# Reading a nanobody interface with a DUF1905 domain-containing protein

Target, a DUF1905 domain-containing protein: MAQKIIAKIRTKLQIGTGKGAWTYIVWDGVADAFGTRQPVKVRGKIDGQLFENSFLPVKDGTHLLGVNAKTRKAIKKEAGDEVSVEIYERI

Starting nanobody: EVQLVESGGGVVQPGRSLRLSCAASGFTISDYQMHWVRQAPGKGLEWIGNINSKGNTNYNPSLKSLVTISRDDSTNTLYLQMNSLRAEDTAIYYCARNSDPGDDDGIDFSSWGKGTLVTVSS

A model of the two together, with the target as the first chain:
């Protein structure tokens, strides 16, 4: 049975400043997809790699989603690279 | 029992600085990713930043030059330093803990306090 996809996002990985800075994506679709501007923990795939993490609200309808080092190593991508994100469910 | 108690809020003038505290009990603060979030009147939650178990911090890009998160492991206390306060910083400020220990787990605010009110007004 095919997995239901709530959202597809194609965007570039971004990175903060400083040592240990997160690599993340930014998405403005959380409110439309989930009916909330609160933090939303999700399960999905990024470039085919399974992940779980939270969209964190950062301003007016925009959220960021961290992409940890383990995931970046698995997909062989880093800040500046484009990724395809599929969101399956809120958990 | 896990508890988080925020303090240090109050009425402050614009342009001033303020340090908020979050006293943690029932767990060791350095084992978890810890966060500060805030909620301005009539608005949704806004994530301010975090500190992970290794002491590395990450910040909301729109706030990064104005805030600093730190912790004191010997007193099991998390801090938020806020500088150059503006009227738009008026909010209830909450500290929150991830559900599970570790640095790379997903972000899930399983415990948070009742908050501390900061009012920036002349």

The site spans the target's strand residues Lys41 and Glu52 to Lys59, with loops around Trp22, Pro39 and Asn68. The nanobody meets it through its framework and its CDR2 and CDR3 loops. All structures and outcomes here are computed predictions, not measurements.

Numbering is sequential along each chain, and residues are the binder's unless labelled as the target's. Each mutant is compared with the parent, the best design so far.

## CDR3 and neighbouring CDR1

Q: Asp105 in CDR3 only grazes target Asn53. Is Asp105→Gly predicted to be deleterious to binding?

A: Yes, strongly. The mutant has no reliably modelled pose. So faint a contact does not explain so large a loss.

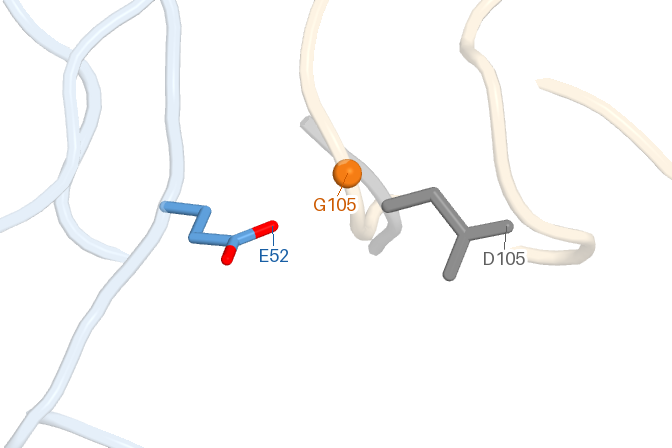
Asp105→Gly near target Glu52, with the old side chain gray, the new one orange and target residues blue. These views use one predicted model apiece and draw its polar contacts as dashes; the text goes by what most predictions agree on, which may be fewer bonds.

Q: Ile107 packs against target Trp22, Ser54 and Leu56, and its backbone hydrogen-bonds to target Asn53 and Ser54. Asp108 rests on target Lys41, Gly106 skims target Glu52 and Asn53, and Gln33 in CDR1 brushes target Trp22. Does Gln33→Tyr/Gly106→Thr/Ile107→Pro/Asp108→Thr strengthen predicted binding?

A: No, predicted binding gets much weaker, and no convincing complex emerges. Proline lacks a backbone NH and may break the pairing with the target strand, though the other swaps could contribute.

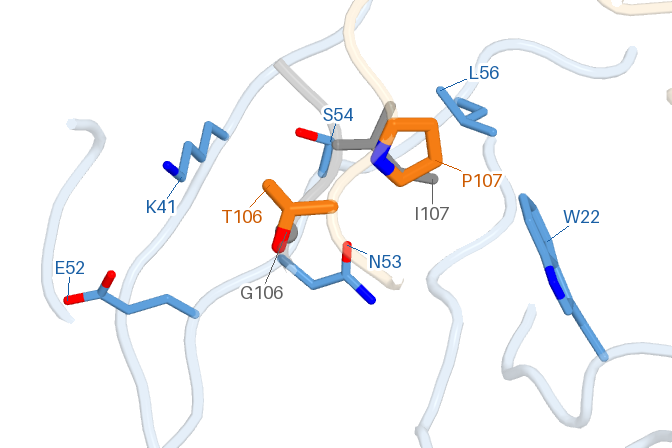
Ile107→Pro and Gly106→Thr beside target Trp22, Glu52, Asn53 and Ser54.

Q: Ile107 sits among target Trp22, Ser54 and Leu56. Weaker or stronger in the prediction: the binder with Ile107→Tyr alone?

A: Weaker, with its placement uncertain. Tyrosine keeps the backbone NH, so the likely trouble is a large ring in a space suited to a compact aliphatic group.

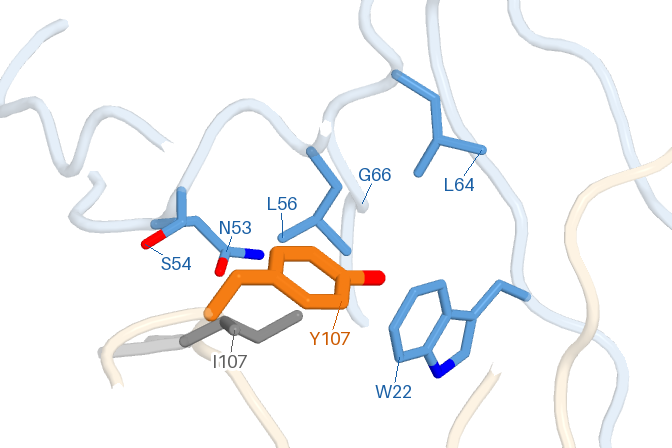
Ile107→Tyr laid onto the parent's pose, near target Trp22, Ser54 and Leu56.

Q: Gln33 makes only glancing contact with target Trp22. Is Gln33→Phe expected to be neutral for binding?

A: No, it is predicted to be detrimental. No dependable pose supports stacking against the tryptophan, and the rigid ring may simply fit poorly here.

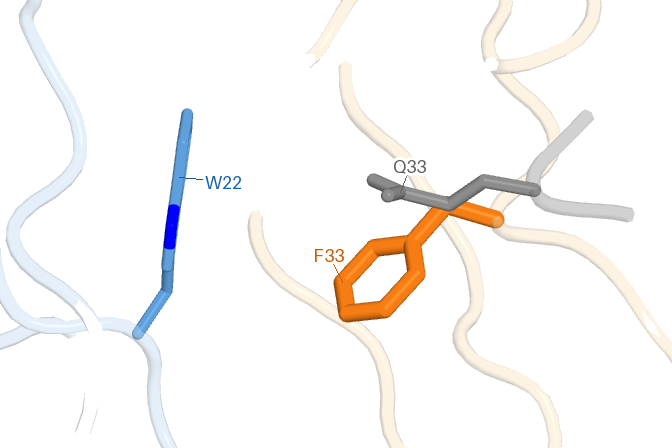
Gln33→Phe beside target Trp22.

Q: Phe109 in CDR3 leans on target Pro39. Is Phe109→Tyr deleterious to modelled binding?

A: Yes, deleterious, and the binder's position becomes unclear. The only addition is a hydroxyl, which may lack room or a hydrogen-bond partner.

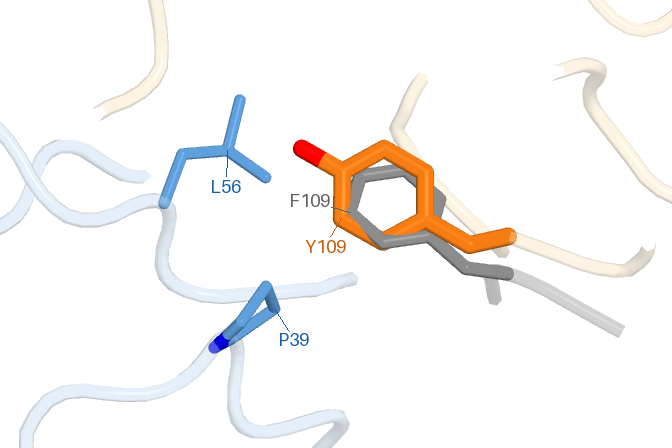
Phe109→Tyr near target Pro39 and Leu56.

Q: Ser99 in CDR3 has no lasting contact with the target. Does Ser99→Glu strengthen computed binding?

A: Yes, and this mutant becomes the parent. Glu99 makes no steady contact either, but framework Ser62 gains a hydrogen bond to the backbone of target Val58. Asp105 now bonds through its backbone to target Asn53 and packs against target Asn68. The effect seems indirect, perhaps through the shape of CDR3.

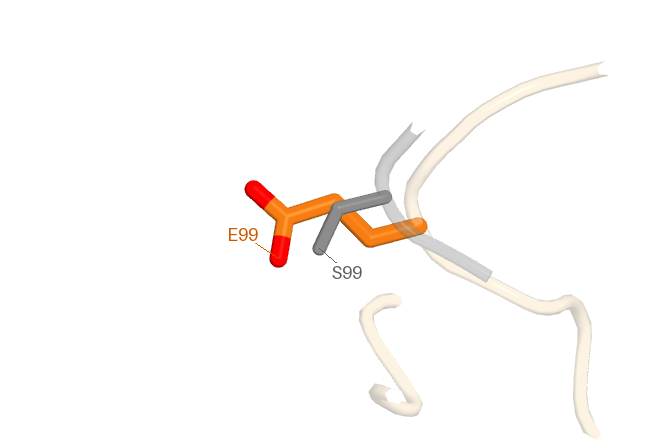
Ser99→Glu, with no target residue close enough to draw.

Q: Glu99 and Asp100 stand clear of the target, Gln33 grazes target Trp22, and Ile107 bonds through its backbone to target Asn53 and Ser54. Is predicted binding weaker or stronger with Gln33→Asn/Glu99→Ser/Asp100→Glu/Ile107→Pro?

A: Far weaker, without a trustworthy pose. Proline may disrupt the backbone bonds, and the helpful Glu99 is also gone.

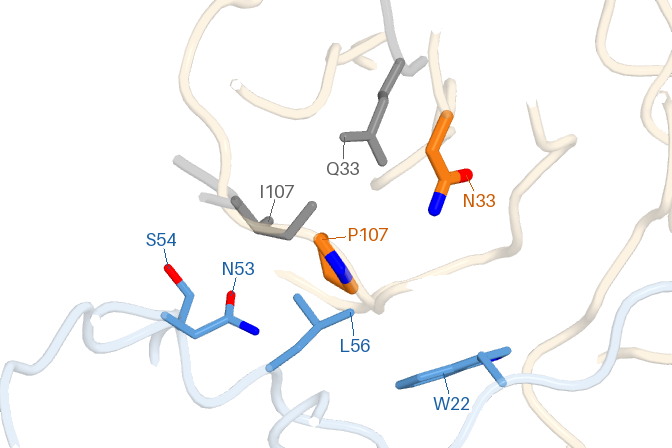
Ile107→Pro and Gln33→Asn with target Trp22, Asn53, Ser54 and Leu56.

Q: Asp105 engages target Asn53 and Asn68, Gly106 skims target Glu52 and Asn53, Gln33 brushes target Trp22, and Asp100 has no steady partner. Is Gln33→Pro/Asp100→Glu/Asp105→Gly/Gly106→Ser neutral for modelled binding?

A: No, it is predicted to be beneficial, and all four swaps carry forward. Ser106 hydrogen-bonds to the backbone of target Glu52, while Pro33, Glu100 and Gly105 make no stable contact. The new bond plausibly helps, but its effect is not isolated. Asp105→Gly, costly alone in the starting design, is tolerated in this setting.

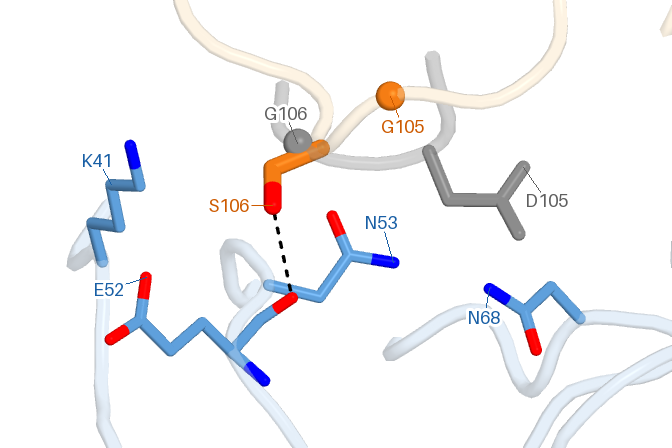
Gly106→Ser and Asp105→Gly near target Lys41, Glu52, Asn53 and Asn68.

## CDR2 and CDR3 around target Trp22 and Lys41

Q: Asn58 in CDR2 hydrogen-bonds to the backbone of target Gly20 and Trp22 and lies against target Ala21 and Trp22. Phe109 now just reaches target Pro39 and Leu56. Is Asn58→Tyr/Phe109→Tyr expected to be deleterious?

A: Yes, severely, and the complex cannot be modelled with confidence. Tyrosine probably cannot reproduce the short amide's hydrogen bonds, and Tyr109 is unfavourable alone in the starting design.

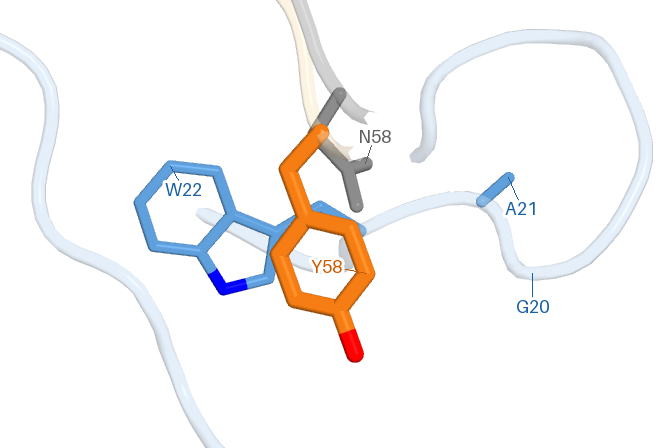
Asn58→Tyr against target Gly20, Ala21 and Trp22.

Q: Ser106 bonds to the backbone of target Glu52, Asp108 forms a salt bridge with target Lys41, and Pro33 and Gly105 lack steady contacts. Does Pro33→Arg/Gly105→Asp/Ser106→Gly/Asp108→Asn strengthen predicted binding?

A: No, predicted binding gets far weaker. Asn108 still touches target Lys41 but has no charge to pair with it, and Gly106 loses the hydrogen bond. Asp105 meets target Asn53, while Arg33 finds no partner. In CDR2, Asn50 lets go of target Trp22, and Asn58 of target Gly20 and Ala21. Losing polar anchors in CDR3 may loosen the wider interface.

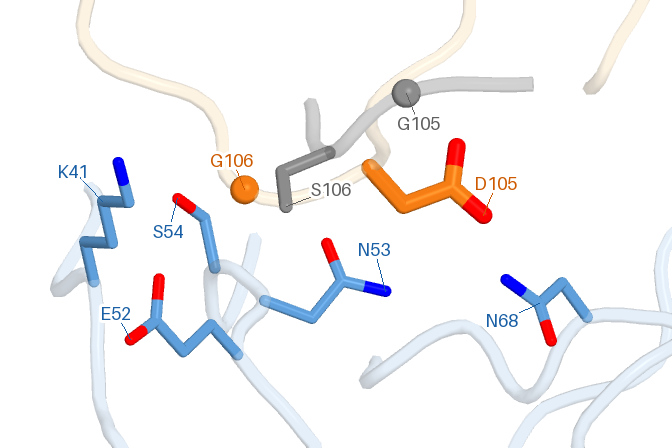
Ser106→Gly and Gly105→Asp near target Lys41, Glu52 and Asn53.

Q: Ile107 nestles against target Trp22 and Leu56, with backbone bonds to target Asn53 and Ser54, while Glu99 has no steady contact. Weaker or stronger, as modelled: the binder with Glu99→Ser/Ile107→Pro?

A: Much weaker, with no reliable placement. Proline is again the likely culprit, although removing Glu99 may add to the loss.

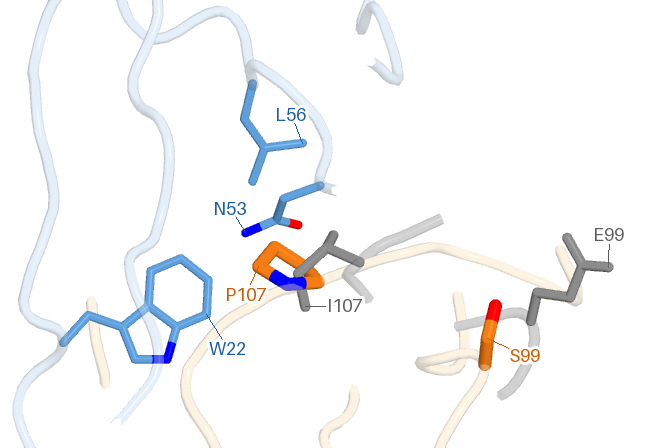
Ile107→Pro and Glu99→Ser with target Trp22, Asn53 and Leu56.

Q: Asn56 in CDR2 rests on target Lys19 and Gly20. Ser106 and Ile107 hold the target strand from Glu52 to Ser54, and Asp108 pairs with target Lys41. Is Asn56→Thr/Ser106→Asp/Ile107→Pro/Asp108→Ser a neutral change for predicted binding?

A: No, it is highly detrimental, leaving the pose unresolved. Besides introducing proline, it removes the salt-bridging charge and puts an acid near target Glu52, any of which could hurt.

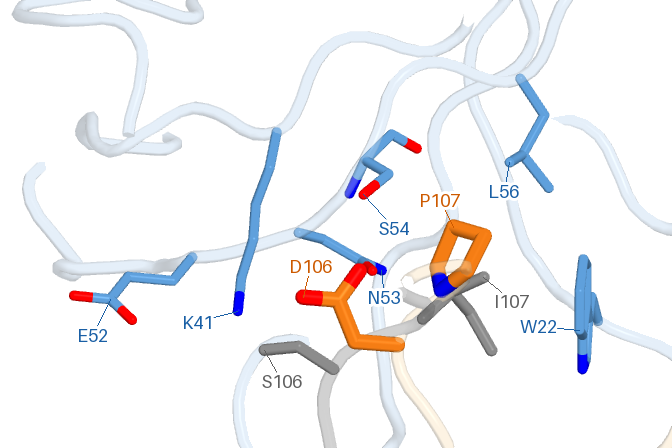
Ile107→Pro and Ser106→Asp laid onto the parent's pose, by target Glu52, Asn53 and Ser54.

Q: Asn58 grips the target's Trp22 loop, Ile107 contacts target Trp22 and Leu56, Asp108 pairs with target Lys41, and Phe109 grazes target Pro39 and Leu56. Is Asn58→Asp/Ile107→Thr/Asp108→Ala/Phe109→Val deleterious to computed binding?

A: Yes, very much so, and no credible complex results. A hydrogen-bond donor, hydrophobic surface and a charge disappear together, so the blame cannot be divided.

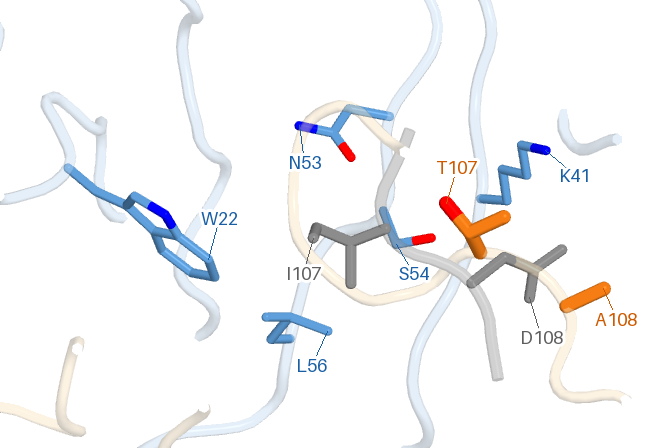
Ile107→Thr and Asp108→Ala laid onto the parent's pose, near target Trp22, Lys41 and Leu56.

Q: Phe109 touches target Pro39 and Leu56 only lightly. Does Phe109→Ile strengthen modelled binding?

A: Yes, it does, and the swap joins the parent. Ile109 merely brushes target Leu56, but Ile107 gains packing against target Ser54. A smaller hydrophobic side chain may let CDR3 settle closer, which also fits the poor result with the larger tyrosine.

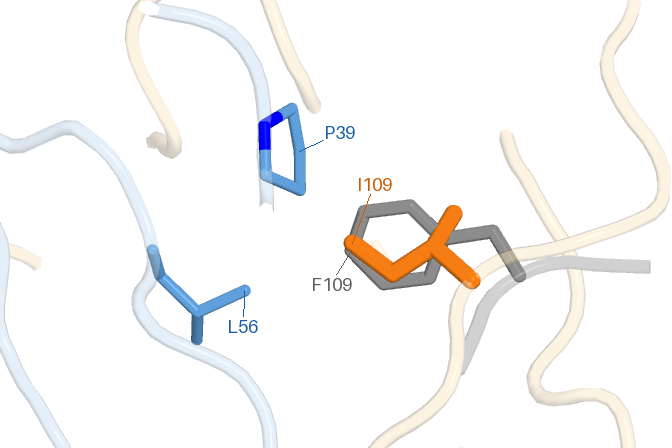
Phe109→Ile near target Pro39 and Leu56.

Q: Asn58 bonds to the backbone of target Gly20 and Trp22, and Asp108 makes its salt bridge with target Lys41. Is binding expected to be weaker or stronger with Asn58→Gln/Asp108→Tyr?

A: Far weaker. Gln58 still lies against target Ala21 and Trp22, and Tyr108 against target Lys41, but the hydrogen bonds and salt bridge vanish. Framework Pro61 also loses target Tyr24 and Leu64. Packing alone apparently cannot replace well-matched length and charge, though neither swap is tested separately.

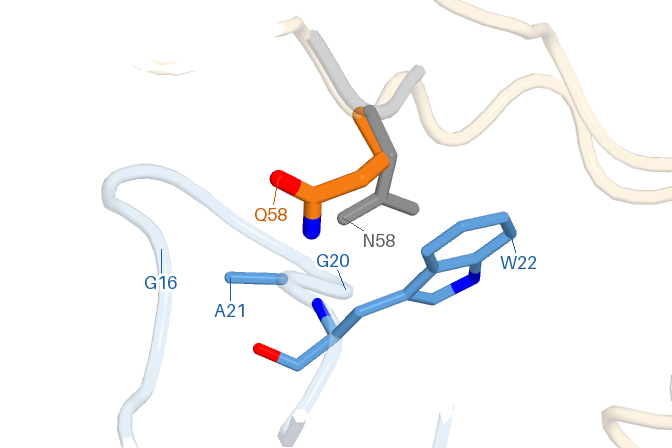
Asn58→Gln beside target Gly20, Ala21 and Trp22.

## The target loops at Lys19, Trp22 and Asn68

Q: Asn56 now rests on target Gly20, and the backbone of Gly105 bonds to target Asn53. Is Asn56→Tyr/Gly105→Asp neutral as far as predicted binding goes?

A: No, it is beneficial, and both swaps are kept. Tyr56 covers target Lys19 and Gly20, while Asp105 packs against target Asn68 and makes a backbone hydrogen bond with it. The broad ring may suit lysine's aliphatic stem, but either swap could supply the gain.

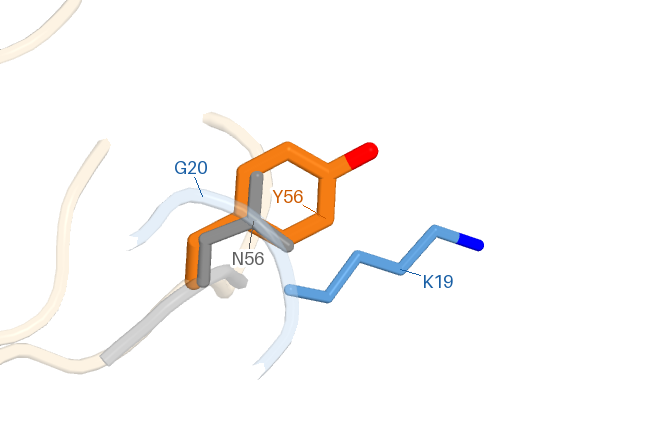
Asn56→Tyr against target Lys19 and Gly20.

Q: Asn50, Asp104 and Ile107 all pack around target Trp22, with Asp104 also hydrogen-bonding to it, and Tyr56 covers target Lys19 and Gly20. Is Asn50→Trp/Tyr56→Glu/Asp104→Ile/Ile107→Glu predicted to be deleterious?

A: Yes, greatly, and the binder has no dependable pose. Crowding at position 50, a lost hydrogen bond at 104 and a charge on the hydrophobic patch at 107 are all plausible causes.

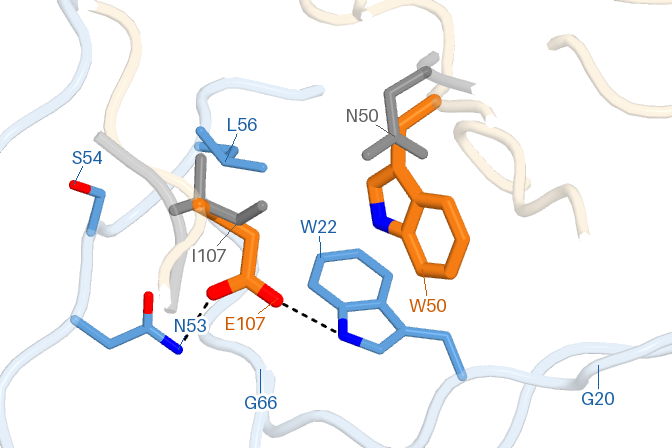
Ile107→Glu and Asn50→Trp around target Trp22, Ser54 and Leu56.

## The whole interface

The best design carries Gln33→Pro/Asn56→Tyr/Ser99→Glu/Asp100→Glu/Gly106→Ser/Phe109→Ile. It is predicted to bind far better than the start, with a confidently modelled interface.

Final nanobody: EVQLVESGGGVVQPGRSLRLSCAASGFTISDYPMHWVRQAPGKGLEWIGNINSKGYTNYNPSLKSLVTISRDDSTNTLYLQMNSLRAEDTAIYYCARNEEPGDDDSIDISSWGKGTLVTVSS

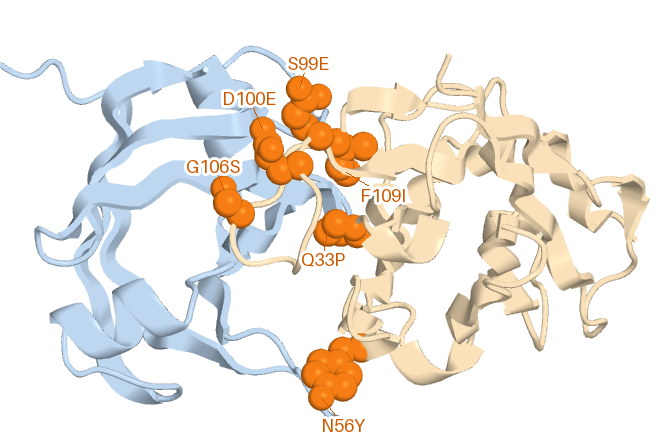
The final complex, with the target pale blue, the binder pale orange and side chains that differ from the start as orange spheres.

The predictions favor a CDR3 that runs along the target strand. Ser106 offers a hydroxyl to the backbone of target Glu52. Ile107 supplies backbone bonds and a compact hydrophobic side chain for target Trp22 and Leu56, and Asp108 supplies a negative charge for target Lys41. Glu99 and Ile109 each help, apparently indirectly.

In CDR2, the favored design has short amides at 50 and 58 against target Trp22, which CDR3's Asp104 also contacts, and an aromatic ring at 56. Framework Leu45, Trp47 and Asn60 to Ser62 complete the interface, though no mutant tests them.

The predictions argue against tyrosine at 107 or 109 and phenylalanine at 33, while glycine at 105 depends on context. Every mutant that puts proline at 107 or replaces Asn58 or Asp108 fares far worse, always alongside other swaps, so those backbone bonds, that amide and that charge are best preserved.